The target was the ATP synthase epsilon chain from Candidatus Uhrbacteria, or possibly one domain of it. The site was a largely hydrophobic surface of strands edged by loops, and the binder was a 65-residue miniprotein that laid two helices against it. All structures and outcomes here were computed, and none has been checked by experiment.

Target sequence: MPLHFKLVTPERILFEEDASSVTLPTSEGEITILPKHVPLVAALKPGVAELTRADGATEDIAVSGGFIQVMEGDRVTVLADTAERGEELTMETIEKAKKHAEELMRQKKFAGDASFAEAAAALERELARYKTVVRHRARKGLPVLDRANLPKSKNEV

Starting binder: QSERESSYDEYIELLEELLEEAEKFEELNKHGNPPFRTMSPEEMKKLIAQMQSTLKEAKELRKKR

Computed backbone of the complex, before any changes:
Amino acid sequence: MPLHFKLVTPERILFEEDASSVTLPTSEGEITILPKHVPLVAALKPGVAELTRADGATEDIAVSGGFIQVMEGDRVTVLADTAERGEELTMETIEKAKKHAEELMRQKKFAGDASFAEAAAALERELARYKTVVRHRARKGLPVLDRANLPKSKNEV
Amino acid sequence: QSERESSYDEYIELLEELLEEAEKFEELNKHGNPPFRTMSPEEMKKLIAQMQSTLKEAKELRKKR
């Protein structure tokens, strides 16, 4: 029996598909939901969600944070502020967004607790996207971006 | 308007349903019978407050349009 998985953000319904399992980041760590899981409500933490289809294909999804609901009838709903499939993300855009979030965090640490918390949440979102891209590329057998993949500069040592 | 299904309207509706579910879990917890828990009563209250805040913000943004 498949699991019915739905992932919704304010801007779009990113997934509405059958799955054999879903692994979600929570404050207690990753949880894996299989068919016949008991009902549950939990906080979604920023991180990587993993959807496994019946054919064994795996989708990696960057999630920003939000809420998780497991219902009877093998239904799982995730509400997230933002979410992206690994294939939607590029390493370049994630590096830029990560740097931007780090800069905001730096600027906000003198502004007060609420502004700092908002910047910290933005950074966690970008780190979740970064981890998703790395996992997605590794799963596809693609190179993970590192120094070895950059153009060689002069001055080899 | 209910004529257009937008992800934004569905997000709010689902969040309202989830908040009701969380409040039901909190009420059942007062009777001391939940067999499985992923969070403490304090964490449940925080989760409910977070849902309420998120819902309020989403409704406010929709209203200003």

In the starting model, the binder's first helix ran from the target's Pro10 and Arg12, across Val8 and Leu79, to Val41. The second helix lay over the target's Phe67, and the connecting loop reached its Val38. Each round mutated the best design so far, called the reference, which at first was the starting binder.

## Round 1: positions 11 and 18

With binder Tyr11 to Trp and Leu18 to Arg, the predicted interface was far worse than the reference's. Tyr11 had rested against the target's Val8, Thr9, Pro10 and Leu79, and Leu18 against its Val41, Phe67 and Gln69. The variant could not be placed reliably, so a bulkier ring and a charge on a greasy surface both remained possible causes.

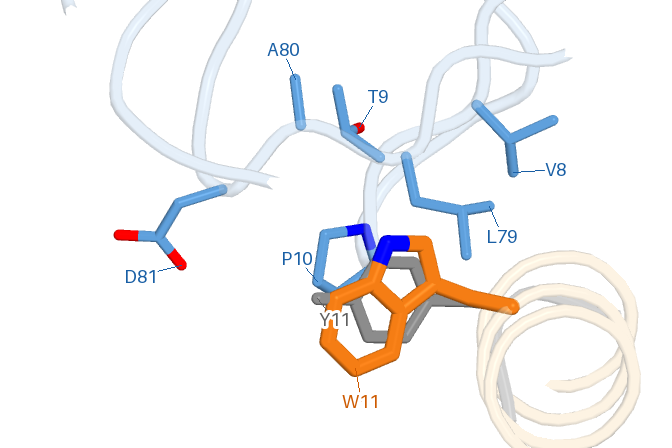
Tyr11 to Trp near target Val8, Pro10 and Leu79, with the old side chain gray, the new one orange and the target's residues blue. The close-ups each come from a single predicted structure, whose polar contacts are dashed; the discussion ignores those that don't recur across predictions.

## Round 2: positions 7, 15 and 47

The variant with Ser7 to Met, Leu15 to Tyr and Leu47 to Ala performed worse in the prediction. Met7 touched the target's Arg12 and Ile13 but lacked the serine's hydrogen bonds to the target backbone. Tyr15 kept target Leu79 and lost Phe67, while Ala47 kept Phe67 and lost Val41, Ala42 and Ala43. Binder Tyr8 also let go of target Pro10. Thinner hydrophobic packing probably outweighed new contacts elsewhere.

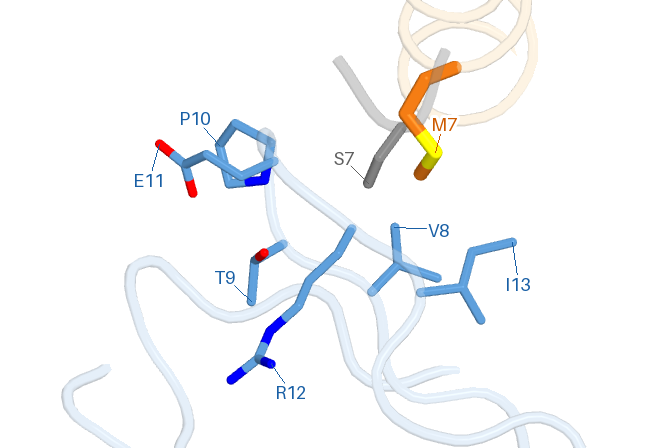
Ser7 to Met beside target Arg12 and Ile13.

## Round 3: positions 7, 11 and 47

When Ser7 to Tyr, Tyr11 to Thr and Leu47 to Trp were introduced, the modelled complex was far weaker. No dependable arrangement emerged. Threonine may have been too short to replace the tyrosine against target Pro10 and Leu79, or the new rings may have crowded their neighbours.

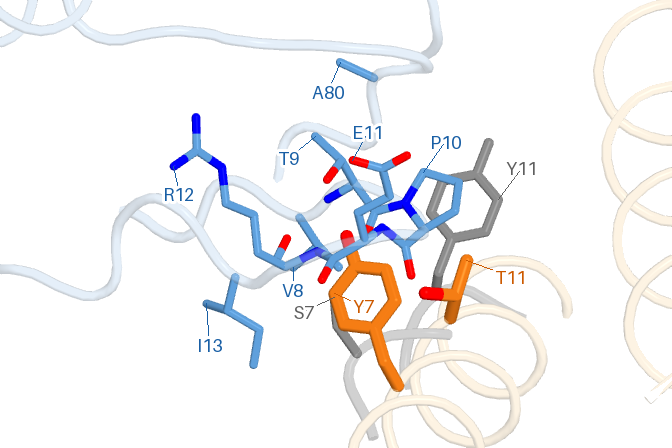
Ser7 to Tyr and Tyr11 to Thr, overlaid on the earlier design's pose near target Val8, Pro10 and Arg12.

## Round 4: positions 18, 25 and 36

The expected effect on affinity of Leu18 to Lys, Phe25 to Tyr and Phe36 to Tyr was strongly detrimental. The two phenylalanines had covered the target's Val41 and Val38, respectively, so all three mutations brought polar groups to hydrophobic contacts. That may have been costly, but the model found no convincing placement to examine.

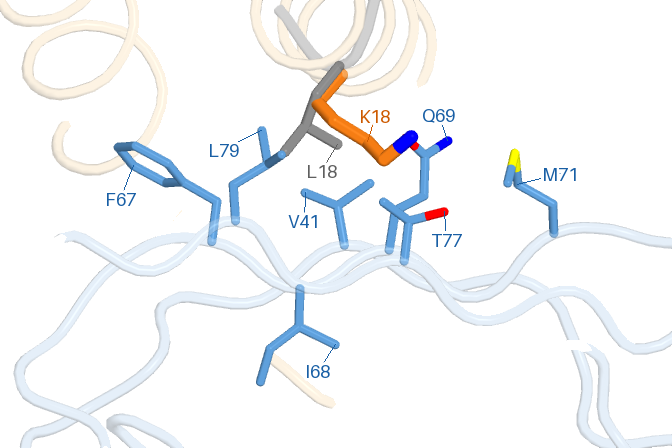
Leu18 to Lys near target Val41, Phe67 and Gln69.

## Round 5: positions 18 and 37

Leu18 to Ile and Arg37 to Thr were predicted to leave the binder better able to bind. Ile18 kept the target's Val41 and Gln69 and exchanged Phe67 for Leu79, while binder Leu14 gained target Thr77. Loop position 37 made no lasting contact before or after. The branched isoleucine may have seated the helix better, though an indirect effect from the loop could not be excluded. This variant became the reference.

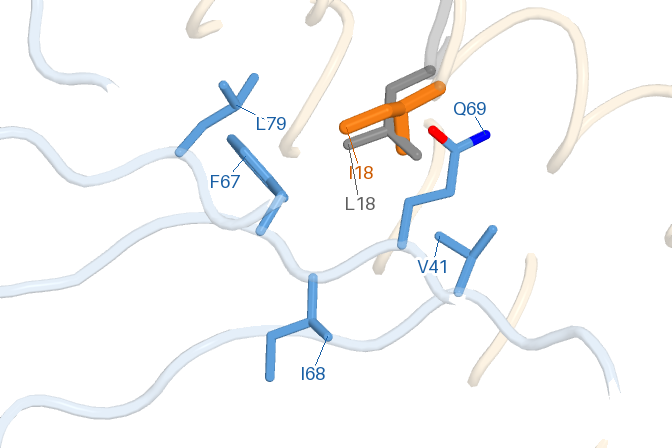
Leu18 to Ile among target Val41, Phe67, Gln69 and Leu79.

## Round 6: positions 22 and 47

With Ala22 to Val and Leu47 to Val, predicted binding was much poorer. Val22 pressed on the target's Val41, which the alanine had only grazed, but binder Phe25 lost target Pro39, Leu40 and Val41. Val47, like the earlier alanine, reached only target Phe67. Leucine's length seemed necessary to span this patch, and extra bulk at 22 may have displaced Phe25.

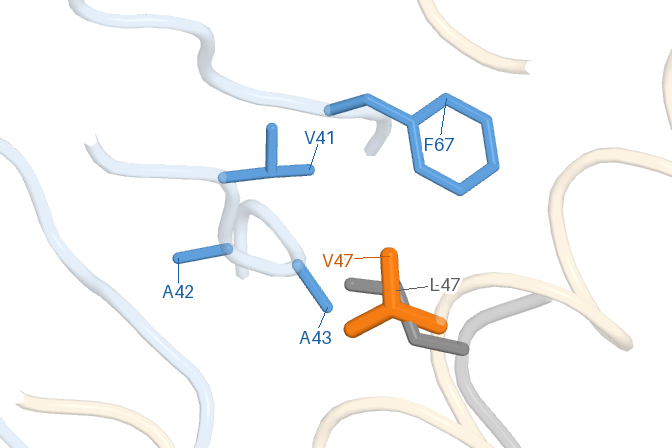
Leu47 to Val by target Val41, Ala42, Ala43 and Phe67.

## Round 7: positions 17 and 21

Glu17 to Pro and Glu21 to Arg gave a computed interface far worse than the reference's. Glu17 had only brushed the target's Gln69, and Glu21 had leaned on its Val41. The variant's position was too uncertain to read. Proline lacks the amide hydrogen a helix needs and was a natural suspect, but the charge reversal could also have contributed.

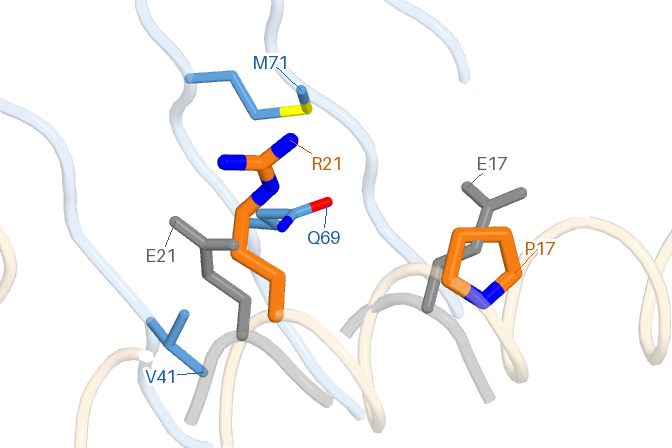
Glu17 to Pro and Glu21 to Arg near target Val41, Gln69 and Met71.

## Round 8: positions 7, 8 and 18

The variant with Ser7 to Ala, Tyr8 to Leu and Ile18 to Ala outperformed the reference in the prediction. Ala7 stayed against the target's Arg12 but gave up the serine's hydrogen bonds to the backbone of Thr9, Arg12 and Ile13. Leu8 preserved both the packing and the main-chain hydrogen bond with target Pro10. Ala18 touched only target Gln69, while binder Met51 gained Val41.

The contacts did not readily explain the gain. Alanine favors helices, and smaller side chains may have let the binder settle closer. All three mutations were carried forward in the new reference.

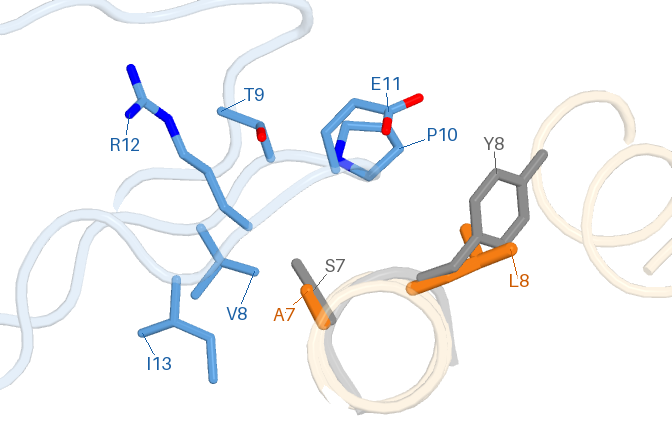
Ser7 to Ala and Tyr8 to Leu beside target Pro10 and Arg12.

## Round 9: positions 11 and 22

When Tyr11 to Val and Ala22 to Gln were introduced, the predicted complex was much weaker. It had no trustworthy geometry. Valine could hardly have filled the tyrosine's space by target Pro10 and Leu79, and glutamine brought a larger, polar group to where Ala22 met target Val41. Either might have been responsible.

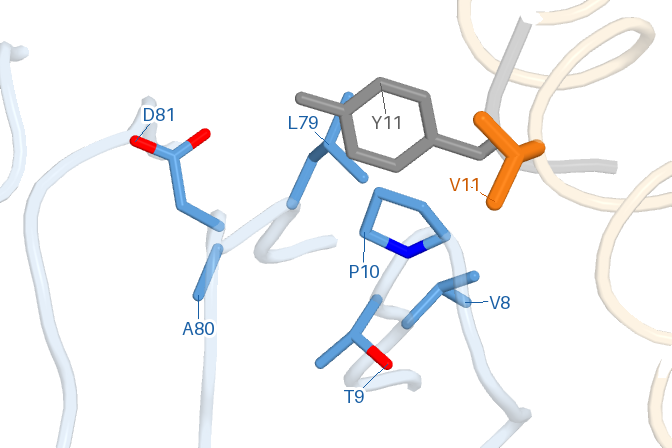
Tyr11 to Val near target Val8, Thr9, Pro10 and Leu79.

## Round 10: positions 10 and 36

Essentially no effect on affinity was expected from Glu10 to Leu and Phe36 to Ala. Leu10 kept the target's Ile13 but lost Val8 and the salt bridge to Lys6. Ala36 gave up target Val38 and Pro39. Both sets of contacts therefore looked dispensable, and the reference stayed.

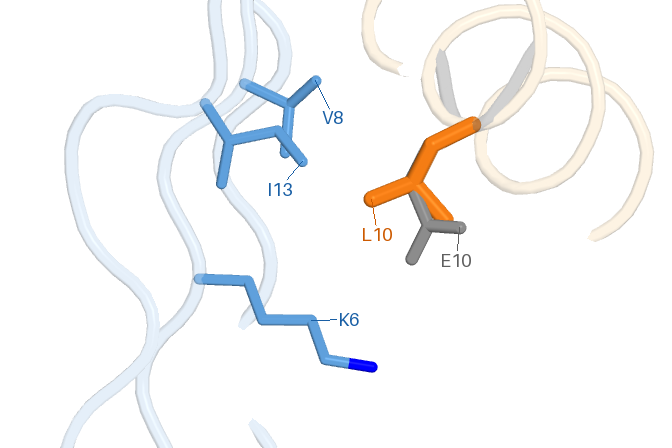
Glu10 to Leu by target Lys6, Val8 and Ile13.

## Round 11: positions 14 and 54

Leu14 to Asn and Thr54 to Arg were predicted to leave the binder about as able to bind as before. Asn14 held the target's Thr77 and Leu79 but lost Val8. Arg54 kept target Phe67 and added a salt bridge to Asp81. A gain could have offset a loss, or both changes could have been minor. Neither was kept.

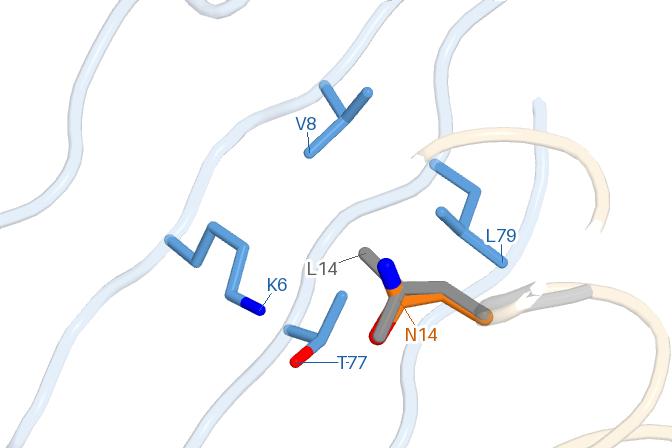
Leu14 to Asn among target Val8, Thr77 and Leu79.

## Round 12: positions 36, 50 and 54

With Phe36 to Thr, Gln50 to Met and Thr54 to Arg, computed binding was comparable to the reference's. Thr36 left the target's Val38 and Pro39 and just skimmed Leu40, while Met50 lay against Phe67 as the glutamine had. Arg54 again paired with target Asp81 without a net benefit, perhaps because water competes for such salt bridges. The reference was unchanged.

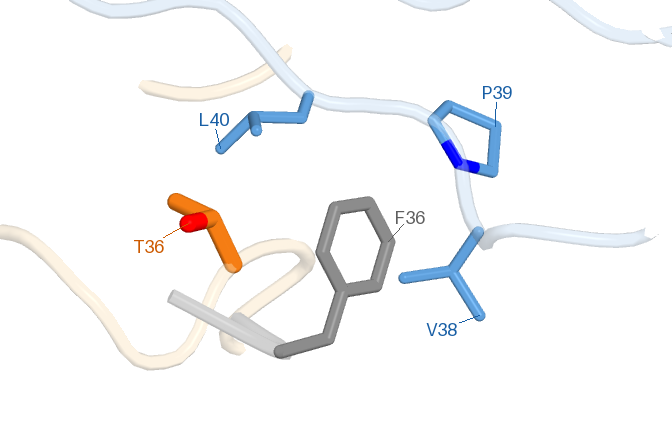
Phe36 to Thr near target Val38, Pro39 and Leu40.

## Round 13: positions 14, 21 and 36

Leu14 to Asn, Glu21 to Met and Phe36 to Thr gave a predicted interface roughly equal to the reference's. Met21 added the target's Pro39 and Gln69 to the existing Val41 contact. Asn14 again lost target Val8, and Thr36 made no persistent contact. The methionine's wider reach brought no overall advantage, and the variant was set aside.

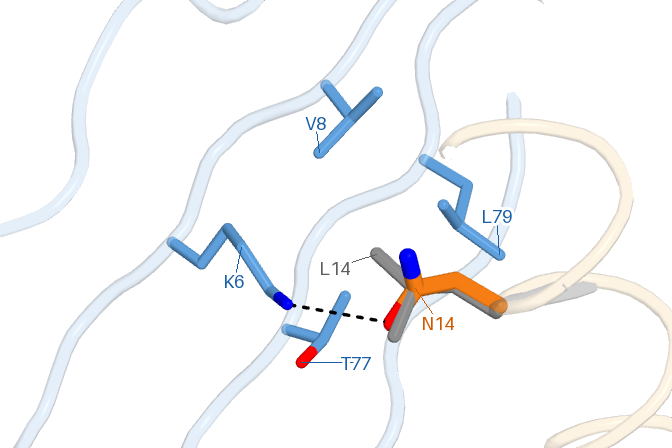
Leu14 to Asn beside target Val8, Thr77 and Leu79.

## Round 14: positions 11 and 38

The variant with Tyr11 to Met and Thr38 to Lys fared worse than the reference in the model. Met11 retained the target's Thr9, Pro10 and Leu79 but missed Val8. Lys38, like the threonine, hardly reached target Glu28, and binder Phe36 lost target Pro39. A flexible chain probably filled the space at 11 less well than the flat ring had.

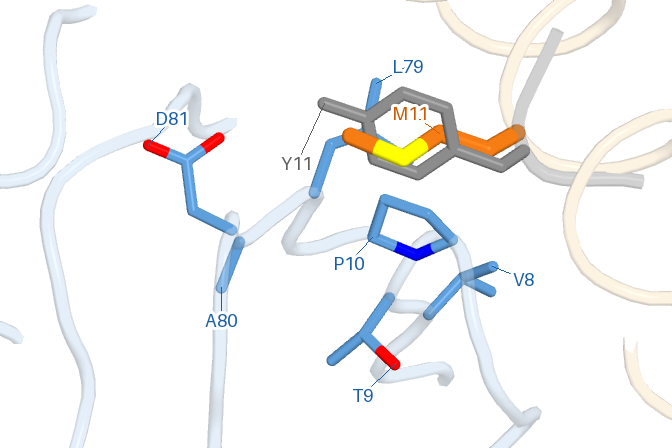
Tyr11 to Met among target Val8, Thr9, Pro10 and Leu79.

## Round 15: positions 7, 25 and 36

When Ala7 to Leu, Phe25 to Ile and Phe36 to Glu were introduced, the computed complex was weaker. Leu7 added the target's Glu11 and Ile13, but binder Leu8 lost its backbone hydrogen bond to target Pro10. Ile25 no longer held target Pro39, Leu40 or Val41, and Glu36 also lost contact. Since removing the ring at 36 had been tolerated before, positions 7 and 25 were the likelier causes, though the new charge might have mattered.

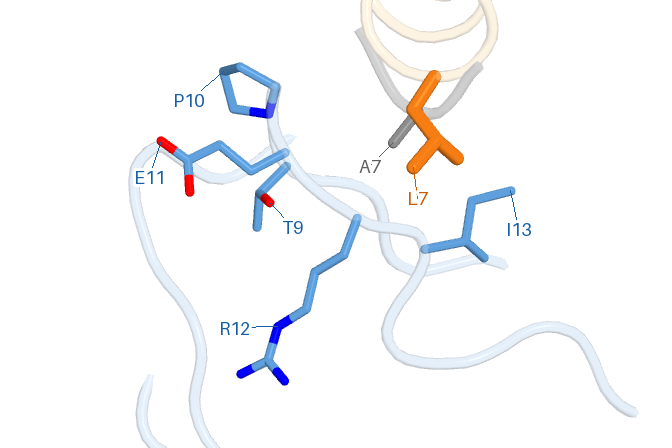
Ala7 to Leu by target Pro10, Glu11, Arg12 and Ile13.

## Round 16: positions 4 and 14

No appreciable effect on affinity was predicted for Arg4 to Ala and Leu14 to Asn. Ala4 gave up a salt bridge to the target's Glu11, and Asn14 once more kept Thr77 and Leu79 without Val8. With no new salt bridge to compensate, both losses seemed minor. The reference stood.

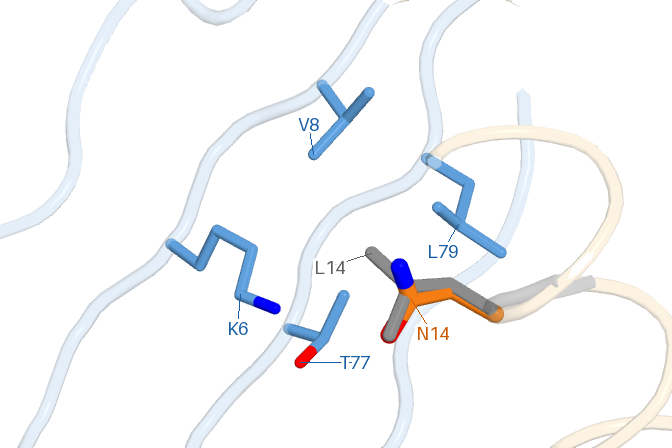
Leu14 to Asn near target Val8, Thr77 and Leu79.

## The final design and what the target wants

The best design came from round 8 and carried Ser7 to Ala, Tyr8 to Leu, Leu18 to Ala and Arg37 to Thr. Its interface was modelled with confidence, and its predicted binding was far better than the starting binder's.

Final binder: QSERESALDEYIELLEEALEEAEKFEELNKHGNPPFTTMSPEEMKKLIAQMQSTLKEAKELRKKR

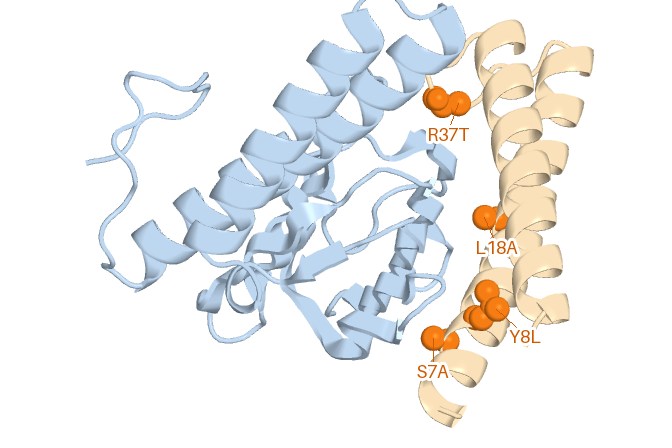
The final complex, with the target pale blue, the binder pale orange and side chains that differ from the start as orange spheres.

The predictions favored well-fitted hydrophobic packing, although mutations always came in groups, so each preference is an inference. Binder Tyr11 appeared to carry one end of the interface, against the target's Val8, Pro10 and Leu79, and Phe25 the other, against Pro39 to Val41. Between them, binder Leu47 spanned target Val41, Ala42, Ala43 and Phe67, supported by Leu15 and Met51. Alanine suited binder positions 7, 18 and 22, and leucine at 8 preserved the backbone hydrogen bond to target Pro10.

Binder positions 4, 10, 14, 21, 36, 50 and 54 accepted at least some substitutions, and peripheral salt bridges seemed to count for little. The predictions argued against replacing Tyr11, Phe25 or Leu47, adding bulk at 7 or 22, placing a positive charge at 18, or putting proline within the first helix.